# Shaping a minibinder against nucleotide binding protein PINc

The target is the bacterial nucleotide binding protein PINc.

Target sequence: MKLVLDTNVLIAAFIARGTCHELLEHCALRHTIFISDFILNEFETNLVSKFGFTAEEAAAAAALVHTRAVMHSPEPLSERVCRDRDDDNVLALALAASADCIVTGDKDLLLLAQYRGLPVVAPGEFWQFENSYRR

Starting binder: SRARRRERRRRYEEALRELEELPPRERAFLRRFLGGRPLPPELRERVRRRADEAEGTSSGRILRIFYALQPGYLDLAE

Predicted structure:
């Protein structure tokens, strides 16, 4: 599968043990993870501002995440979809990458449930989604 | 060649030393990603290029160590 992991999922995989950590390693092995400059920049910024990382530590973390993913530079959406403009960048990446799924903990994205036939799933729901997905 | 293998062994041993000398948070990140599955060959080459482009930075050091500690590094001809 082609996956987009939202910034919050990537941070959780990096900071905490649990579902997001296991999900990142599993997806890096079994699937293709797509990222954008927006997601990497948001990841770095949040590590510094919310988790007490130095800029150097956040850059190192972003470099390591990038080793597991394929970079895309999506065009912006033609219309606004989400209440938060930044969430539209996640949707734009998923379209540009022809993703099969967006994995996110963001309630606003999850309320969409799907976007143009593209499923939006929580990290805890991903394993059931993967098991039902035909390759 | 034997010269390339000696150079890879030297880089590998230096990477092991540098890993232990990293600040604790950076060392923890790198160990976590090293404990994952090996990178496919095309992604390894991207990591090497990115490490070279970022030489002299914290990111470049992390990527160089990560590349040198990938399983099978010592067995590569190149």
């Amino acid at each position: 599968m082609k996956l987009v992991l939202d910034t919050n999922v990537l941070i959780a995989a990096f900071i905490a043990r649990g579902t997001c950590h296991e999900l990142l390693e599993h997806c890096a092995l079994r699937h293709t993870i797509f990222i954008s400059d927006f997601i990497l920049n948001e990841f770095e910024t949040n590590l510094v501002s919310k988790f007490g990382f130095t800029a150097e530590e956040a850059a190192a973390a972003a470099a390591l995440v990038h080793t597991r993913a394929v970079m895309h530079s999506p065009e912006p959406l033609s219309e606004r979809v989400c209440r938060d403009r930044d969430d539209d960048n996640v949707l734009a990446l998923a379209l540009a990458a022809s993703a099969d799924c967006i994995v996110t903990g963001d309630k606003d994205l999850l309320l969409l449930a799907q976007y143009r036939g593209l499923p939006v799933v929580a990290p805890g729901e991903f394993w059931q989604f993967e098991n039902s997905y035909r390759r | 060649s034997r010269a390339r293998r000696r150079e890879r062994r030297r880089r590998y041993e230096e990477a092991l030393r540098e890993l232990e000398e990293l600040p604790p948070r950076e060392r923890a990140f790198l160990r976590r990603f090293l404990g994952g599955r090996p990178l496919p060959p095309e992604l390894r080459e991207r990591v090497r290029r990115r490490a070279d482009e970022a030489e002299g930075t914290s990111s470049g050091r992390i990527l160089r160590i990560f590349y040198a500690l990938q399983p099978g590094y010592l067995d590569l001809a190149e």

Every verdict on binding here, like every structure, comes from a prediction and not from a measurement.

## The helical faces and nearby loop

Problem 1. What does p.Leu63Glu, in binder helix 4, do?

Solution. Predicted binding is far weaker than for the starting design. Leu63 rests against target Ala63, whereas the mutant cannot be placed reliably. A charged carboxylate probably suits this nonpolar spot poorly.

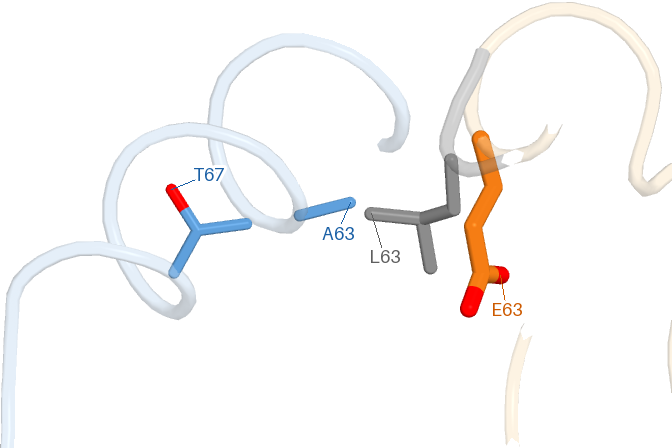
The p.Leu63Glu swap overlaid on the earlier pose, with the old side chain gray, the new one orange, and target Ala63 and Thr67 blue. Here and below, any dashes link polar atoms that lie close in one sampled model; a bond that most other predictions lack is treated as absent in the text.

Problem 2. How does p.Phe33Leu, in helix 2, fare?

Solution. It ranks lower. Phe33 lies against target Phe14, Leu64, Val65 and Arg68, and its backbone hydrogen-bonds to that arginine. The mutant's position is uncertain, but leucine, though hydrophobic, may be too small to cover this patch.

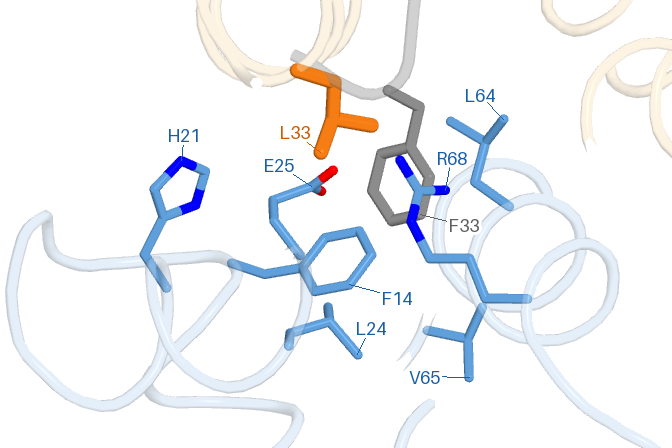
The p.Phe33Leu swap among target Phe14, Leu64, Val65 and Arg68.

Problem 3. What follows from p.Arg25Lys/p.Arg32Leu/p.Phe33Val, all in helix 2?

Solution. Computed binding goes down sharply, and no dependable pose emerges. Arg25 forms a salt bridge with target Glu57, leans on target Phe53 and hydrogen-bonds to the backbone of target Gly52. Arg32 hydrogen-bonds to the target backbone at Ala13 and Phe14. Lysine offers fewer hydrogen-bond donors, leucine's side chain offers none, and valine is much smaller than phenylalanine, so any of these swaps could contribute.

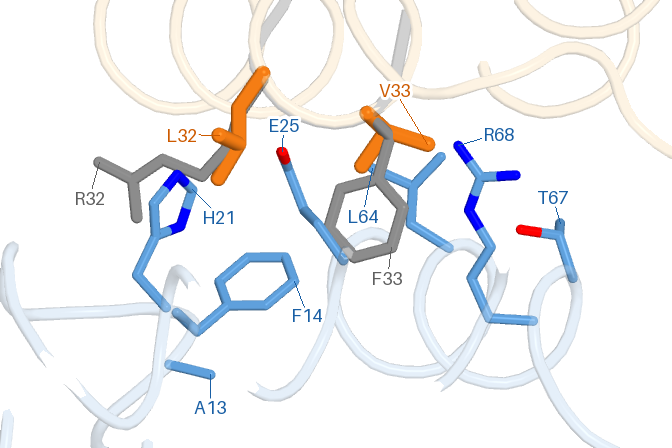
The p.Arg32Leu/p.Phe33Val swaps on the earlier pose, near target Ala13, Phe14, His21 and Leu64.

Problem 4. What about p.Phe33Trp/p.Arg37Glu/p.Ser59Phe, spanning helix 2, the following loop and helix 4?

Solution. This mutant is predicted to bind far more weakly. Originally, Arg37 lies against target Leu29, and Ser59 hydrogen-bonds to the backbone of target Ala59. The new contacts are unclear. Crowding by the larger rings, loss of the hydroxyl and charge reversal are all possible causes.

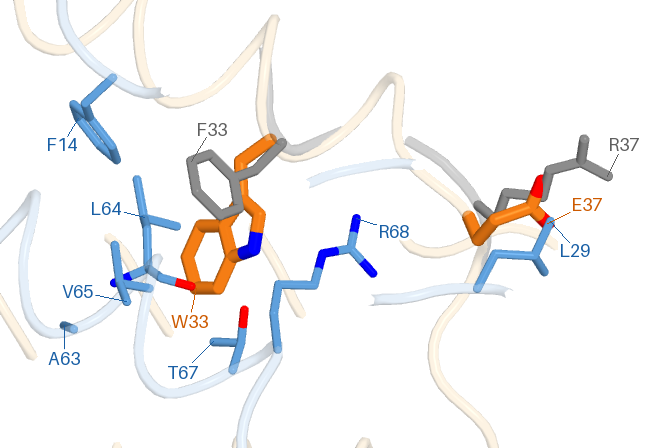
The p.Phe33Trp/p.Arg37Glu swaps on the earlier pose, near target Phe14, Leu29, Leu64 and Arg68.

Problem 5. Where does p.Glu26Gln/p.Ser59Gly/p.Leu63Ala, in helices 2 and 4, rank?

Solution. It ranks lower, with an uncertain placement. Glu26 only grazes target Glu56, Glu57 and Ala60. Glycine removes Ser59's hydrogen-bonding hydroxyl and may loosen the helix, while alanine offers less surface to target Ala63. Their effects cannot be separated.

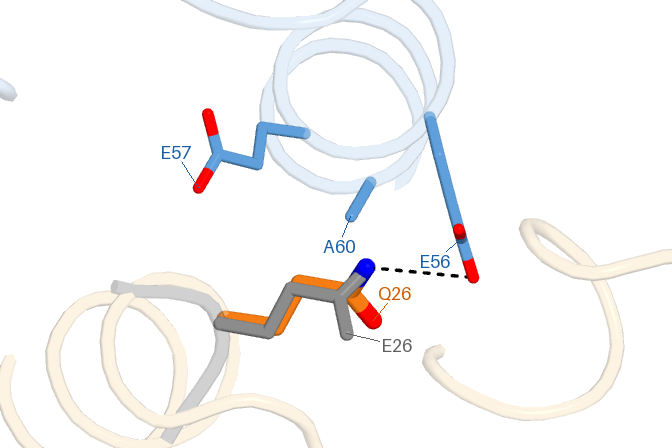
The p.Glu26Gln swap beside target Glu56, Glu57 and Ala60.

Problem 6. What does p.Arg25Leu/p.Phe33Leu/p.Leu39Glu do in helix 2 and the loop?

Solution. It is expected to hurt, and its geometry is unresolved. Leu39 ordinarily meets target Thr67 and Arg68, and leucine cannot reproduce Arg25's salt bridge. Since p.Phe33Leu ranks lower alone, this says little about the other swaps.

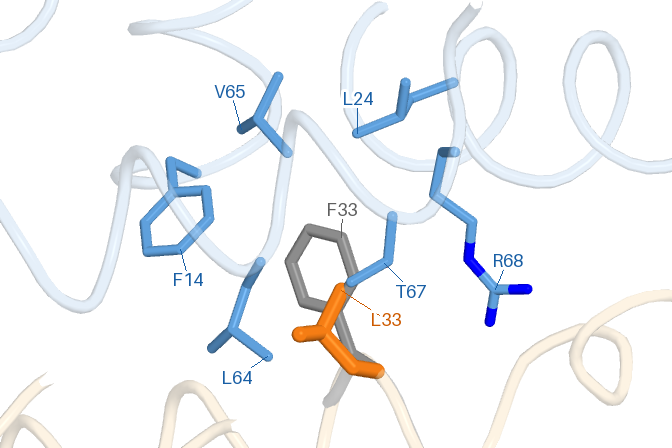
The p.Phe33Leu swap on the earlier pose, near target Phe14, Leu24, Leu64 and Val65.

Problem 7. How does p.Arg32Ala/p.Ile62Pro/p.Phe66Leu, in helices 2 and 4, compare?

Solution. Predicted binding is much weaker. Ile62 and Phe66 both cover target Leu64 in the starting design, while the mutant has no trustworthy pose. Proline may disrupt helix 4, leucine supplies less surface, and alanine cannot make Arg32's side-chain hydrogen bonds.

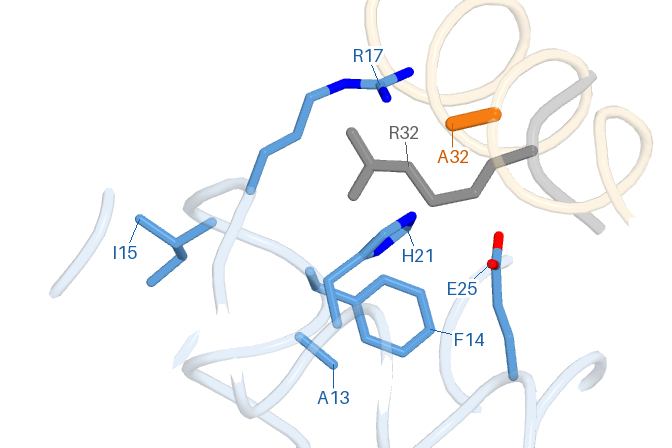
The p.Arg32Ala swap near target Ala13, Phe14 and His21.

Problem 8. What happens with p.Phe29Met, in helix 2?

Solution. Computed binding goes up. Met29 touches target Phe14, Phe53 and Ala61, just as Phe29 does, so the contacts alone do not explain the gain. A flexible hydrophobic chain may fit between the target's rings more comfortably. This mutant becomes the best design so far, and Met29 is carried forward.

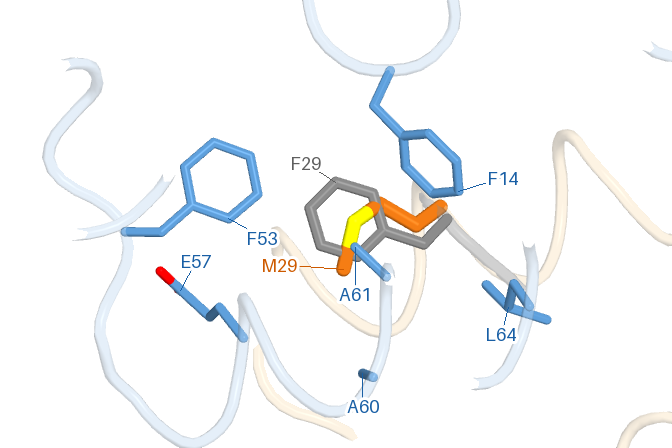
The p.Phe29Met swap among target Phe14, Phe53 and Ala61.

## The loop and helix 3

Problem 9. With Met29 in place, what does p.Arg37Gln/p.Arg46Leu/p.Arg50Phe do in the loop and helix 3?

Solution. The mutant ranks far below the best design so far and cannot be positioned with confidence. Beforehand, Arg37 touches target Leu29 near the like-charged target Arg30, Arg46 brushes target Val70, and Arg50 hydrogen-bonds to target His66. Losing that bond, or so much positive charge, may outweigh any relief from repulsion.

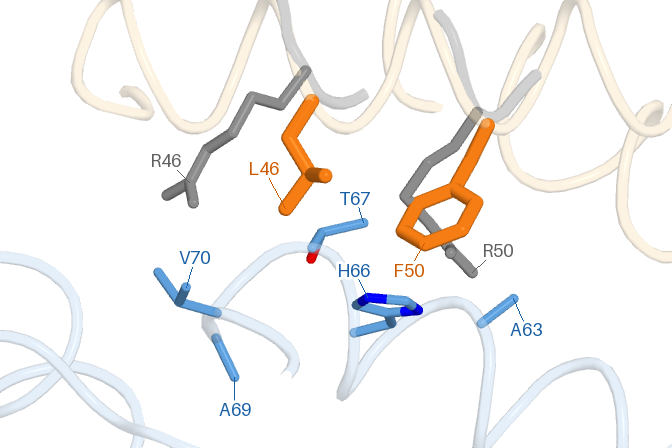
The p.Arg46Leu/p.Arg50Phe swaps on the earlier pose, near target His66, Thr67 and Val70.

Problem 10. How does the loop swap p.Pro38Leu fare?

Solution. It is expected to hurt greatly. Pro38 scarcely reaches target Leu29, and Leu38 makes no lasting contact, so direct interactions explain little. Proline's restricted backbone may hold the loop in a shape that positions its neighbours.

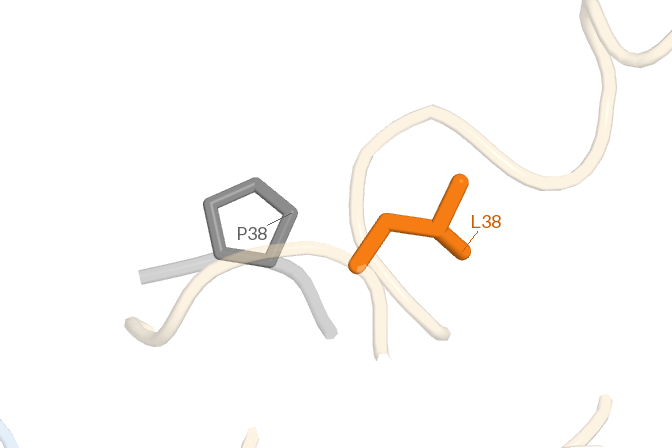
The p.Pro38Leu swap, with no target residue close enough to draw.

## Around target Leu64

Problem 11. What is the effect of p.Phe66Trp, in helix 4?

Solution. Predicted binding is weaker. Phe66 sits against target Leu64 and Thr67, whereas Trp66 only skims target Leu64 and Arg68. Binder Arg32 also loses its packing against target His21. The larger ring apparently fits this surface less well.

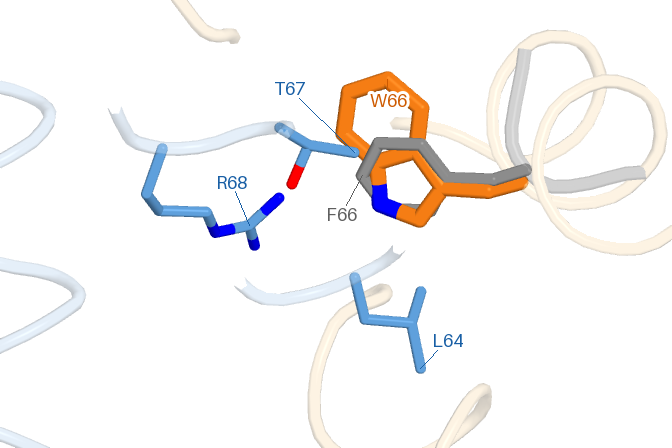
The p.Phe66Trp swap beside target Leu64, Thr67 and Arg68.

Problem 12. And p.Leu30Ile, in helix 2?

Solution. Computed binding goes down steeply. The contacts do not explain this: Ile30 settles against target Leu64, which Leu30 only grazes, and binder Arg32 is no longer near the like-charged target Arg17. Isoleucine branches next to the backbone, which might strain the helix or the binder's own packing.

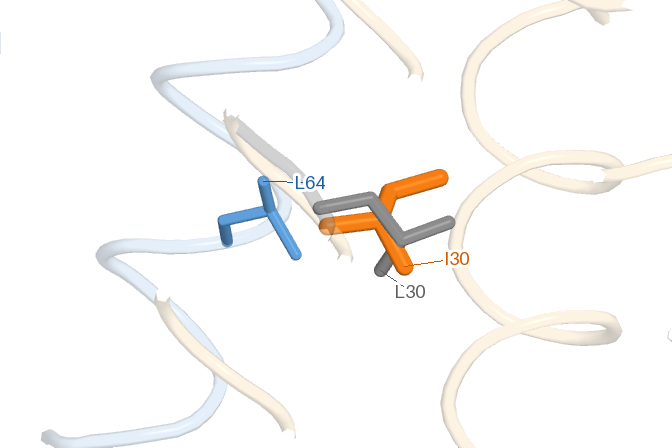
The p.Leu30Ile swap beside target Leu64.

## From the loop to helix 4

Problem 13. What comes of p.Gly36Asp/p.Arg37Asn/p.Leu39Trp, all in the loop?

Solution. The mutant is predicted to bind much more weakly. Asp36 loses glycine's faint contact with target Glu25, Asn37 hardly reaches target Leu29, and Trp39 gives up leucine's packing on target Arg68. New contacts from Pro40 to target Leu29 and from Arg46 to target Thr67 do not appear to compensate. The loop may be reshaped, with aspartate repelled by the target's glutamate.

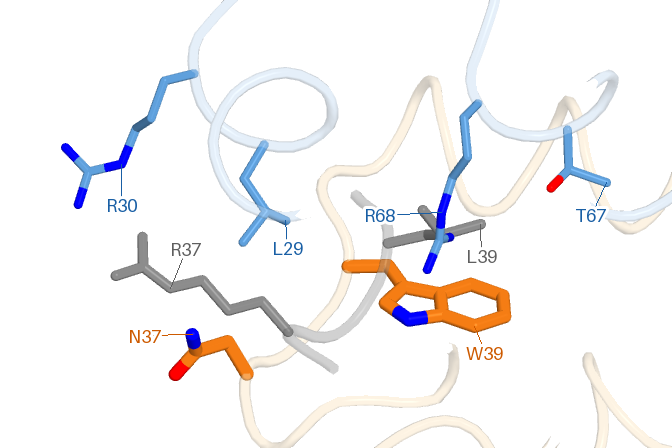
The p.Arg37Asn/p.Leu39Trp swaps near target Leu29, Arg30, Thr67 and Arg68.

Problem 14. Where does p.Leu43Ile/p.Arg46Glu/p.Ile62Tyr, in helices 3 and 4, rank?

Solution. It ranks far lower, without a reliable bound arrangement. Leu43 and Arg46 lightly touch target Ala28 and Val70, respectively, while Ile62 rests on target Ala60 and Leu64. Tyrosine may be too bulky there, although the altered branching or reversed charge could also matter.

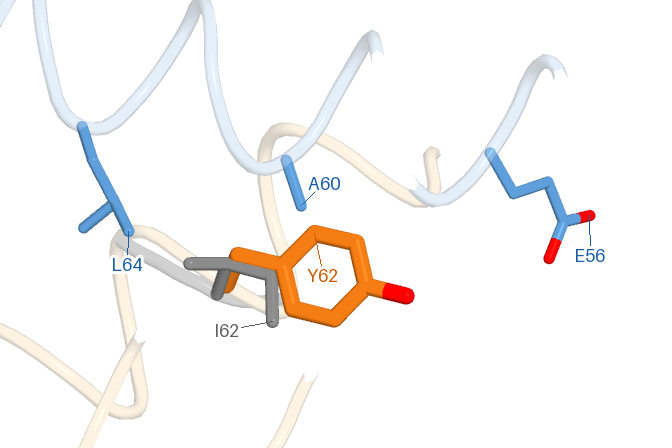
The p.Ile62Tyr swap near target Glu56, Ala60 and Leu64.

Problem 15. What does p.Leu39Gln/p.Arg46Lys/p.Ile62Val do across the loop and helices 3 and 4?

Solution. Predicted binding is far stronger. Gln39 replaces leucine's packing on target Arg68 with a hydrogen bond, a natural pairing of amide oxygen and guanidinium. Where Arg46 brushes target Val70, Lys46 lies along target Thr67 and hydrogen-bonds to the backbone of target Ala69. Val62 keeps target Ala60 but releases target Leu64.

Elsewhere, binder Arg32, Phe33 and Arg37 gain contacts with target His21, Glu25 and His26, respectively. Phe33 loses its backbone hydrogen bond to target Arg68, and Phe66 leaves target Thr67. The new polar pairings plausibly help, but no swap is tested alone. All three join Met29 in the best design so far.

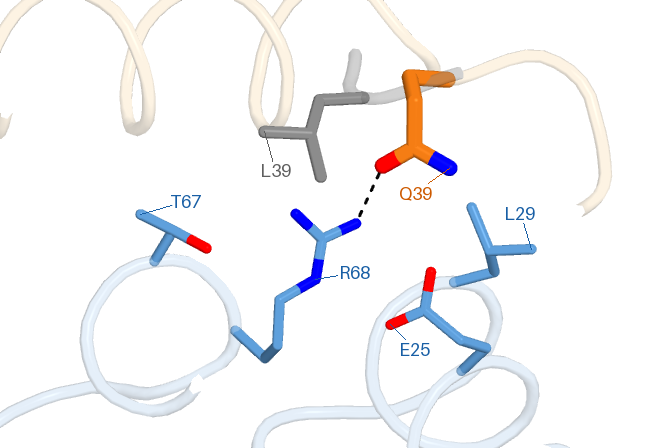
The p.Leu39Gln swap near target Glu25, Leu29, Thr67 and Arg68.

Problem 16. On that background, how does the loop swap p.Arg37Lys compare?

Solution. Computed binding is essentially unchanged. Arg37 forms a salt bridge with target Glu22 and touches target His26 and Leu29, while Lys37 finds no stable partner. Binder Leu43 and Val62 also lose their packing on target Leu29 and Ala60, respectively. These contacts may matter less than they appear to. The swap is not kept.

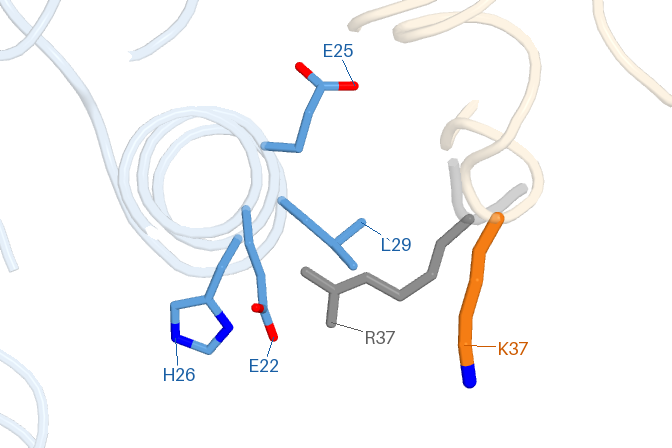
The p.Arg37Lys swap near target Glu22, His26 and Leu29.

## The whole interface

The best design overall is mutant 15, carrying p.Phe29Met/p.Leu39Gln/p.Arg46Lys/p.Ile62Val. It is predicted to bind far more tightly than the start, with a confidently modelled interface.

Final binder: SRARRRERRRRYEEALRELEELPPRERAMLRRFLGGRPQPPELREKVRRRADEAEGTSSGRVLRIFYALQPGYLDLAE

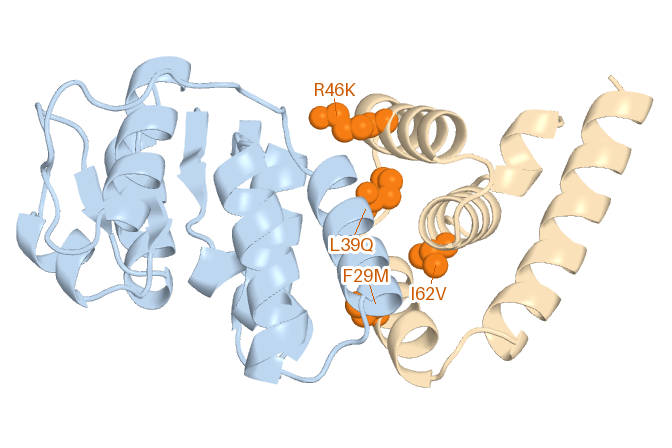
The final complex, with the target pale blue, the binder pale orange and the changed side chains as orange spheres.

The predictions favor a hydrophobic centre over target Phe14, Ala61, Ala63 and Leu64. On the binder, that means flexible methionine at 29, leucine at 30 and 63, and phenylalanine at 33 and 66. Shape appears to matter, since Ile30, Leu33 and Trp66 each rank lower despite being hydrophobic.

Around this centre, the favored design supplies polar partners: Arg25 for target Gly52 and Glu57, Arg32 for the backbone around target Phe14, and Arg50 for target His66. These arginines are changed only in combinations, so their individual worth is uncertain. Likewise, Gln39 facing target Arg68, Lys46 reaching target Ala69 and the small Val62 on target Ala60 are favored as a set.

The predictions argue for keeping binder Pro38 and avoiding a negative charge at 63, while position 37 accepts arginine or lysine. More tentatively, they discourage proline or a bulky ring at 62, and the removal of positive charge from the loop and helix 3.